The target is a bacterial dual specificity protein phosphatase.

Target sequence: MDFIFDCLAIGDLADAESHPAVDAILNLSQFHYYTPLYYKRVYFPDFEYLADLSVIGECTQFIREHILQRHRVLVHCFAGVSRSATICTAYLYECGMSFDEALAFIQTKHPSAQPYEELWRSLHDWYQKR

Starting minibinder sequence: GYRLTRAEKLALMREAARKVGATPRQARSFIRYFRNYERDFDFDLALYLFKKGLPSTEENVRAVALSFYELMVRVHARALEANERAQ

Structure prediction before any mutation:
Amino acid sequence: MDFIFDCLAIGDLADAESHPAVDAILNLSQFHYYTPLYYKRVYFPDFEYLADLSVIGECTQFIREHILQRHRVLVHCFAGVSRSATICTAYLYECGMSFDEALAFIQTKHPSAQPYEELWRSLHDWYQKR
Amino acid sequence: GYRLTRAEKLALMREAARKVGATPRQARSFIRYFRNYERDFDFDLALYLFKKGLPSTEENVRAVALSFYELMVRVHARALEANERAQ
């Protein structure tokens, strides 16, 4: 688990299970679980092009709402590589960064962050159409 | 990289269930649940090994898969217990 900045962390499923030092969890994996923390699960496929990424709005809204309350948010998927990096990129994009700047910044904190190529393309296309 | 067969996955899920002390009912429930996510798990294992800088050898894939099955069975069993108490 790595903090991209004070209130936003990126991680994998094991990080989420290990009683992470956060206040809220956004679970992007296929695996639902119980937690006493603030919790949202939003699943989407990772290894294919997705013409409809409307679930991004739920994800970035959850992050934004909790960060505004000074909650620490863990965004995780199974491996902490592709889906979590995609959503963290989307959040930083909505904060005013370009996609490339957002991903590069995430990678300085979490070097393994690497959205799958087709998911990265889906992300670009989704925001360009809106 | 090495990919687990369906039979190997089933054996590892059963081994994981034994190691975490899941009941036979909990283990069967998990195996049924996980069937729907089998394809994604192959990709997830490969990405995890890539993140760790480890080659996708049979040894590494089996060790990582077993570790995650232990985690997932434990979490699944807790969820089943919570549902039963809420009824």

All structures and effects on binding here are computed, not measured.

What happens when the binder's third helix takes two mutations, phenylalanine 68 to methionine and asparagine 83 to glutamate? The result is a far better predicted binder and becomes the best design so far. Met68 keeps the old ring's contact with target Phe78, which binder Tyr48 and Met72 now also reach, while binder Leu47 gains target Ala79. Position 83 makes no lasting contact either way, but this trial cannot separate the two mutations.

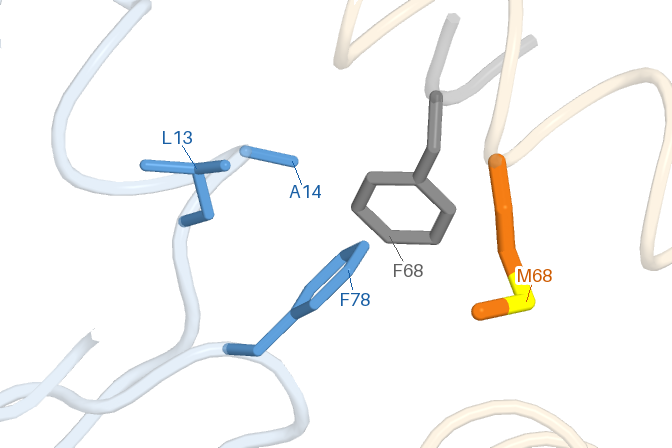
Phenylalanine 68 (gray) to methionine (orange), with target Leu13, Ala14 and Phe78 in blue. Here and below, any dashes link polar atoms that lie close in one sampled model; the text follows the consensus of the predictions, so the two can differ.

What about aspartate 44 to proline, in the second helix? Predicted affinity is lower, so aspartate stays. Proline still touches target Phe78 but gives up the salt bridge to target Arg83. Lacking a backbone amide hydrogen, it may also disturb the helix.

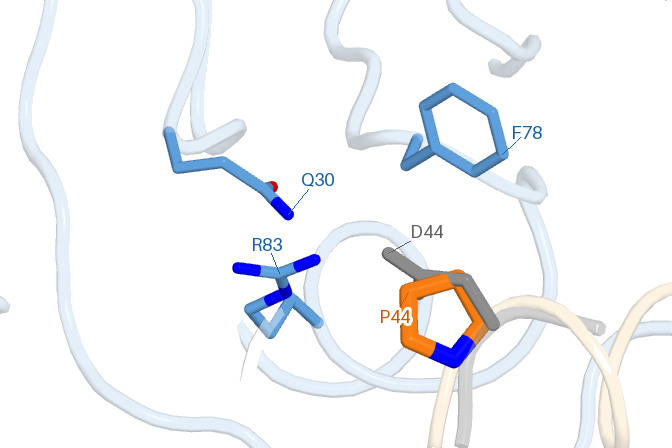
Aspartate 44 to proline, with target Gln30, Phe78 and Arg83.

How does tyrosine 33 to phenylalanine fare, in the same helix? It comes out far ahead in the prediction and is carried forward. Tyrosine only grazes target Gln30, whereas phenylalanine rests against both Gln30 and Phe31. Without a hydroxyl that needs water or a hydrogen-bond partner, the ring probably settles closer.

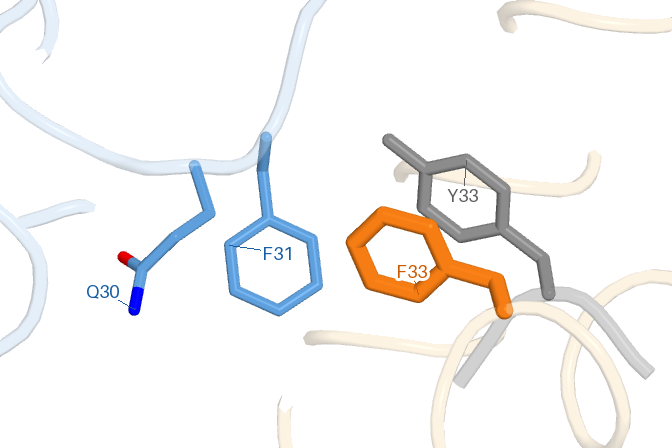
Tyrosine 33 to phenylalanine, beside target Gln30 and Phe31.

What comes of pairing methionine 68 to valine with leucine 71 to tyrosine? This is a much poorer predicted binder, and neither mutation is kept. Val68 still meets target Phe78, but binder Tyr48 no longer does. Tyr71 retains target Leu13 and Glu17 while losing Ala14. Either mutation could be responsible.

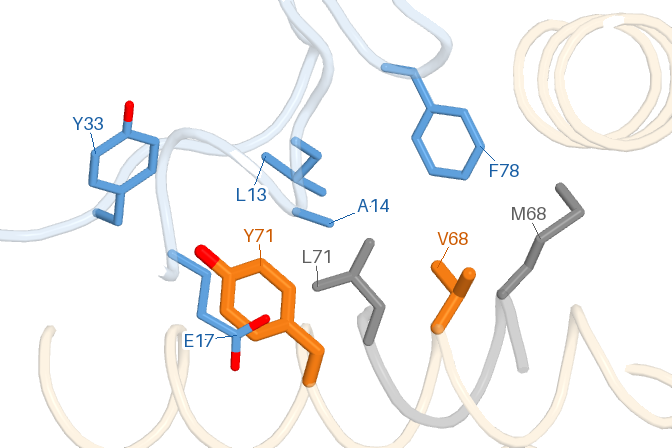
Leucine 71 to tyrosine and methionine 68 to valine, with target Leu13, Ala14, Glu17 and Phe78.

And leucine 71 to phenylalanine, alone? Predicted affinity is much lower. The ring touches the same target residues as leucine, but binder Arg74 loses its salt bridge to target Glu17, and binder Val75 leaves target Leu13. The extra bulk may push these neighbors away.

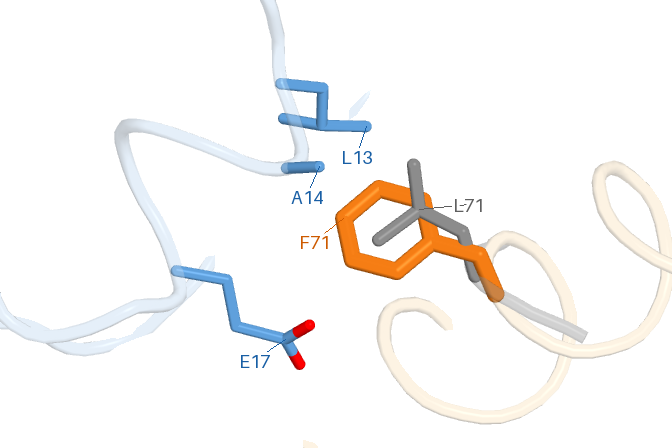
Leucine 71 to phenylalanine, near target Leu13, Ala14 and Glu17.

What if we return methionine 68 to phenylalanine? The prediction puts it far behind the best design so far, showing that Met68 matters in its own right. Both side chains touch target Phe78, but with phenylalanine, as in the valine variant, binder Leu47 loses target Ala79 and binder Tyr48 loses Phe78. Flexible, unbranched methionine may let the second helix seat better.

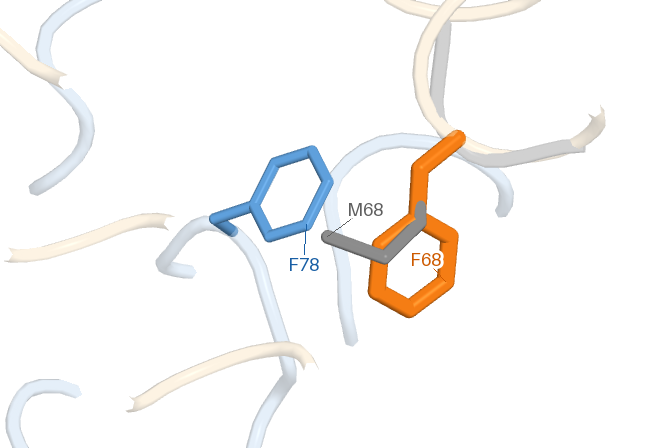
Methionine 68 to phenylalanine, against target Phe78.

How does the binder respond to alanine 79 to leucine, farther along its third helix? It becomes a poorer predicted binder. Leucine keeps alanine's contact with target Tyr34 and adds His32, but a hydrogen bond that binder Glu83 now makes to Tyr34 disappears. The larger side chain may crowd this loop.

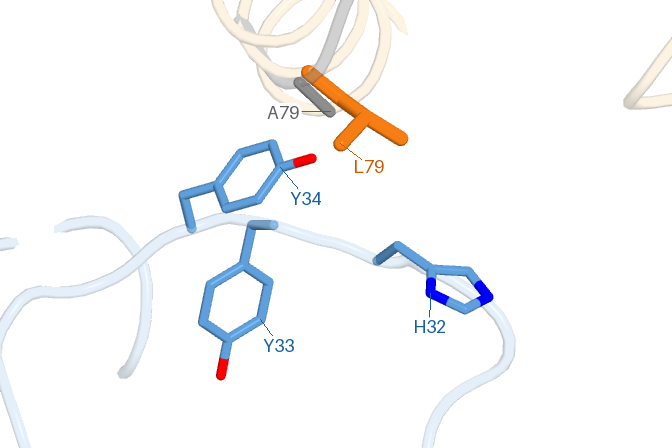
Binder alanine 79 to leucine, with target His32, Tyr33 and Tyr34.

What do phenylalanine 30 to asparagine and alanine 82 to leucine do together? They come out far behind in the prediction. In the second helix, position 30 loses a faint contact with target Phe31; in the third, Leu82 lies on target Tyr34 as alanine does. Binder Arg78 also loses its salt bridge to target Glu17, though neither mutation can be singled out.

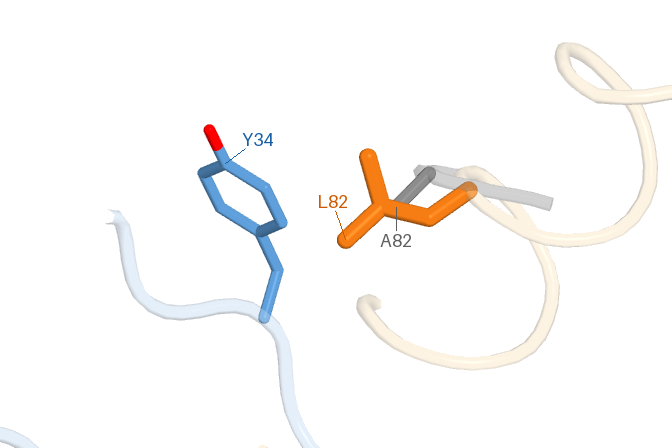
Alanine 82 to leucine, beside target Tyr34.

Where does phenylalanine 33 to glutamine lead? To a much lower predicted affinity. The ring's packing against target Gln30 and Phe31 vanishes, and glutamine finds no stable partner. A flexible polar side chain seems a poor substitute for a flat hydrophobic face.

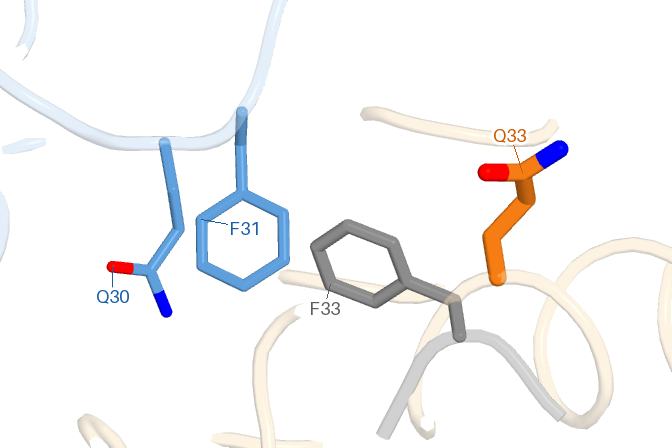
Phenylalanine 33 to glutamine, with target Gln30 and Phe31.

What about alanine 82 to proline, near the binder's C-terminus? This variant is a poorer predicted binder. Position 82 loses touch with target Tyr34, and neighboring Glu83 loses its hydrogen bond to that residue, perhaps because proline distorts the helix.

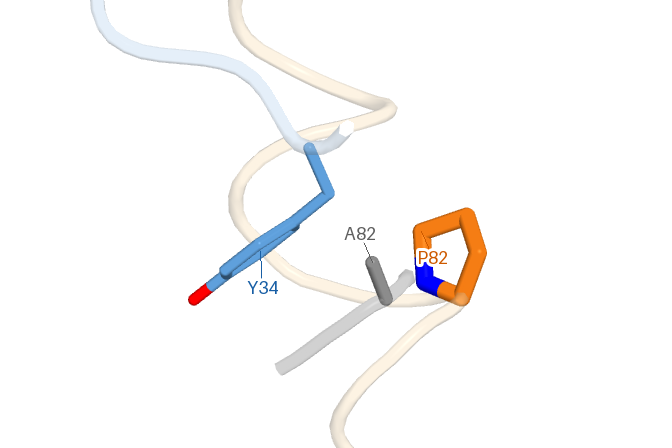
Alanine 82 to proline, near target Tyr34.

Does phenylalanine 50 to threonine, in the second helix, make a difference? Predicted affinity is essentially unchanged, and phenylalanine stays. The ring only brushes target Ser112 and threonine makes no persistent contact, so there appears to be little to lose.

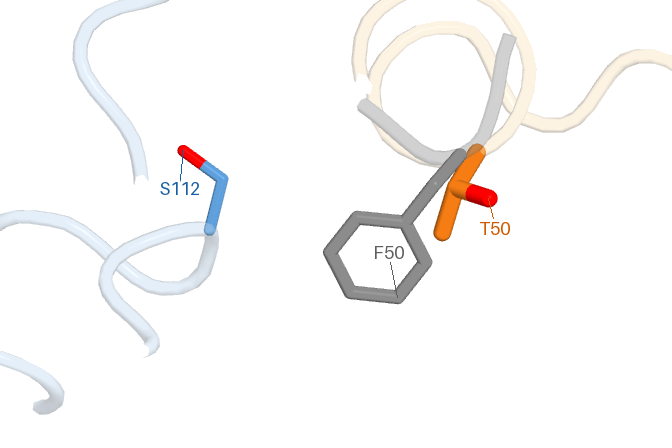
Phenylalanine 50 to threonine, with target Ser112.

How does phenylalanine 33 to leucine compare? It comes out behind in the prediction. Leucine holds on to target Phe31 but not Gln30, suggesting that the ring's breadth matters as well as its hydrophobicity.

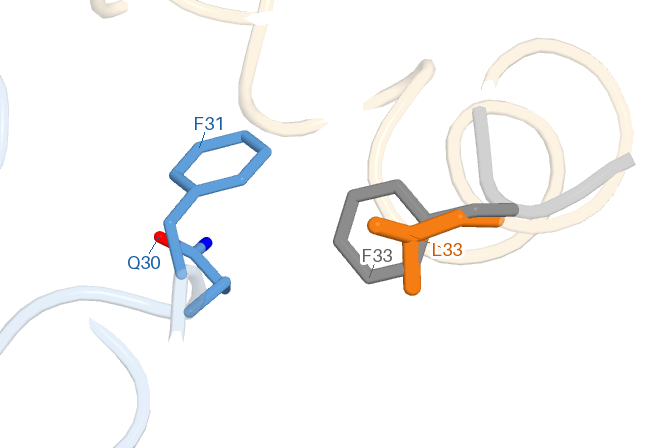
Phenylalanine 33 to leucine, beside target Gln30 and Phe31.

What if the binder combines phenylalanine 43 to alanine with alanine 79 to glutamate? Predicted affinity is far lower. Ala43, in the second helix, still touches target Phe47 but has less surface to offer. Glu79 reaches target His32 and Tyr33 and hydrogen-bonds to the backbone of Tyr34, while binder Ala82 loses its packing on Tyr34 and Glu83 its hydrogen bond. Either site could account for the drop.

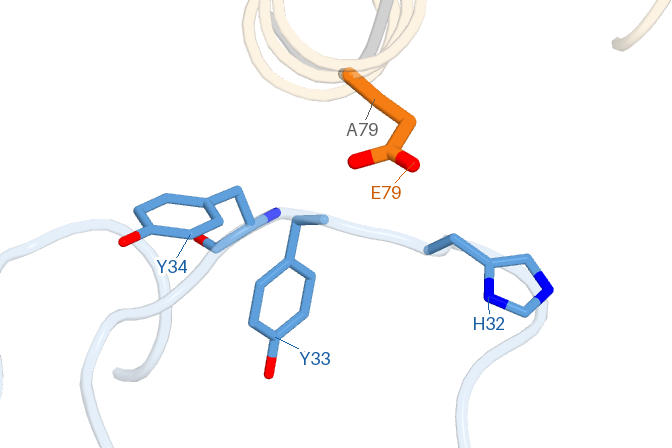
Binder alanine 79 to glutamate, with target His32, Tyr33 and Tyr34.

What is the effect of phenylalanine 30 to glycine? The prediction is about level, and the mutation is not kept. Glycine gives up a glancing contact with target Phe31, which binder Phe34 now touches. Losing this ring therefore seems unlikely to explain the earlier result with Asn30 and Leu82.

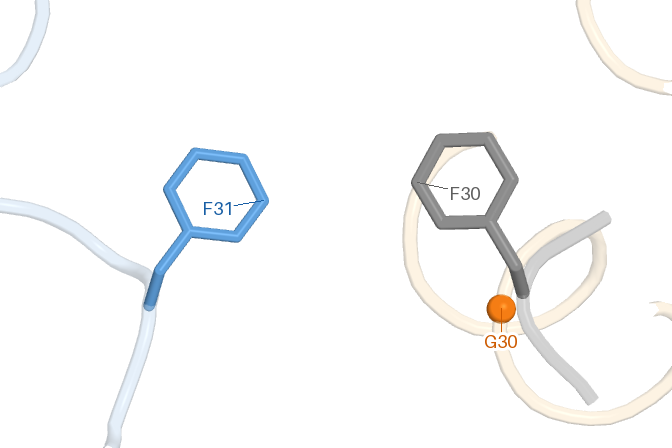
Phenylalanine 30 to glycine, near target Phe31.

And methionine 72 to leucine, in the third helix? Leucine makes a poorer predicted binder. Both side chains lie against target Phe31 and Phe78, so the local contacts do not explain the result. Farther away, binder Glu83 loses its hydrogen bond to target Tyr34.

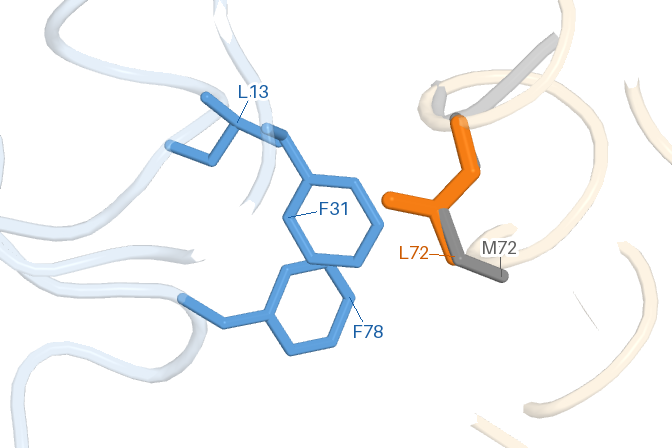
Methionine 72 to leucine, with target Leu13, Phe31 and Phe78.

What follows from lysine 51 to tyrosine, in the second helix? Predicted affinity is lower. Lysine forms a salt bridge with target Asp12, hydrogen-bonds to the backbone of target Ala79 and lies along Val81 and Ser112. Tyrosine keeps only Ser112, suggesting that this site suits a long, positively charged side chain.

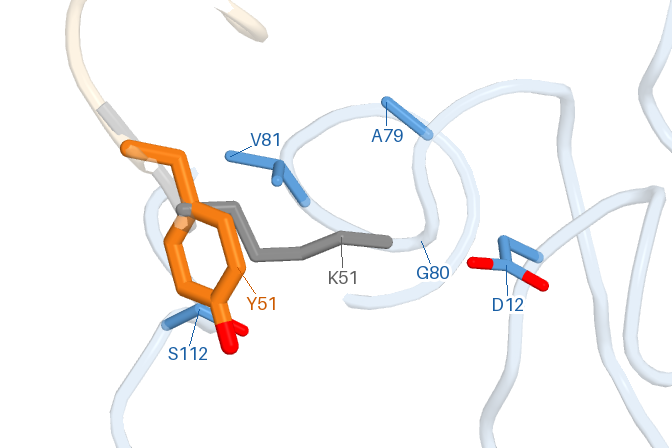
Lysine 51 to tyrosine, with target Asp12, Ala79, Val81 and Ser112.

How does tyrosine 48 to glutamate fare, one helical turn away? It comes out ahead in the prediction and becomes the best design so far. Both residues touch target Phe78 and Ala79, so the cause is unclear. It may lie in a shift along the helix: binder Tyr37 and Asp40 trade contacts with target Phe31 and Gln30 for Tyr43, and binder Arg39 gains target Phe47.

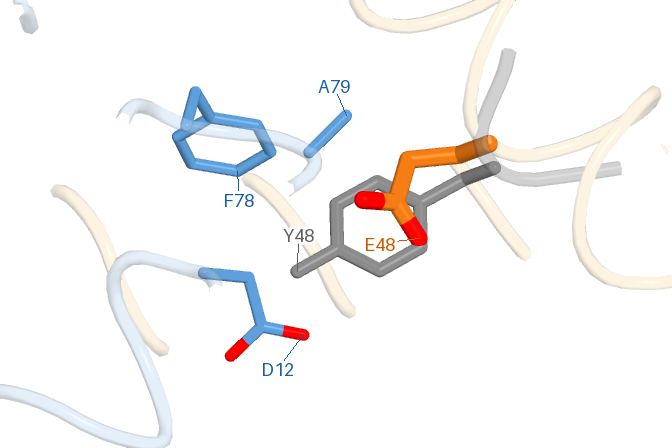
Binder tyrosine 48 to glutamate, with target Asp12, Phe78 and Ala79.

What about arginine 39 to leucine together with aspartate 44 to glutamine? The pair gives a poorer predicted binder and is dropped. Leu39 preserves the contact with target Phe47. Gln44 replaces a like-charge encounter with target Asp46 by a hydrogen bond, but also reduces the salt bridge with target Arg83 to a hydrogen bond. That trade may be unfavorable, although Leu39 could contribute.

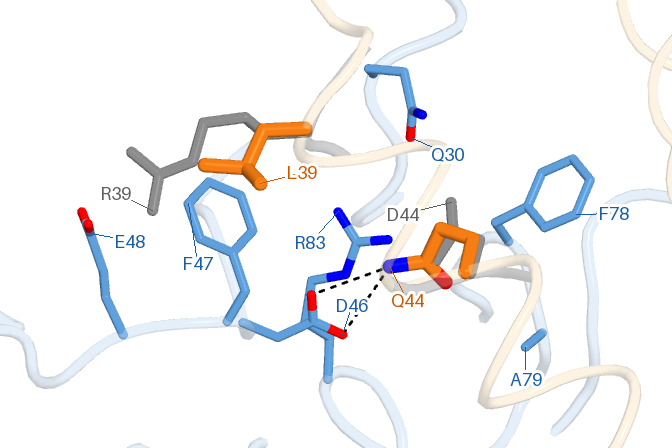
Aspartate 44 to glutamine and arginine 39 to leucine, with target Gln30, Asp46, Phe47, Phe78 and Arg83.

The best design overall carries tyrosine 33 to phenylalanine, tyrosine 48 to glutamate, phenylalanine 68 to methionine and asparagine 83 to glutamate. Its predicted affinity is far higher than the starting design's, and its interface is modelled with confidence.

Final sequence: GYRLTRAEKLALMREAARKVGATPRQARSFIRFFRNYERDFDFDLALELFKKGLPSTEENVRAVALSMYELMVRVHARALEAEERAQ

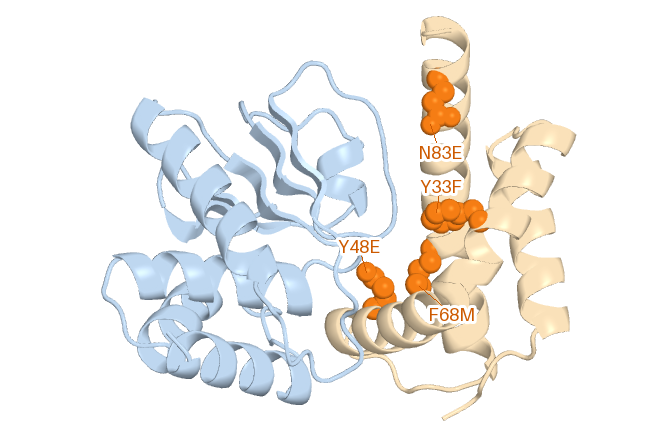
The final complex, with the target pale blue, the binder pale orange and side chains that differ from the start as orange spheres.

Against this target, the predictions favor hydrophobic side chains of particular shapes. Binder position 33 does best with phenylalanine over target Gln30 and Phe31, positions 68 and 72 with methionines around target Phe78, and position 71 with leucine against target Leu13, Ala14 and Glu17. Among charged residues, they favor binder Lys51 opposite target Asp12, binder Asp44 near target Arg83, and glutamate over tyrosine at 48. Beside target Tyr34, alanine is preferred at binder positions 79 and 82; binder Glu83 hydrogen-bonds there too, though it is never tested alone.

The predictions argue against aromatic rings at 68 or 71, a polar group at 33, larger side chains at 79 and proline at 44 or 82. Positions 30 and 50 look more forgiving, accepting glycine and threonine respectively with little predicted change.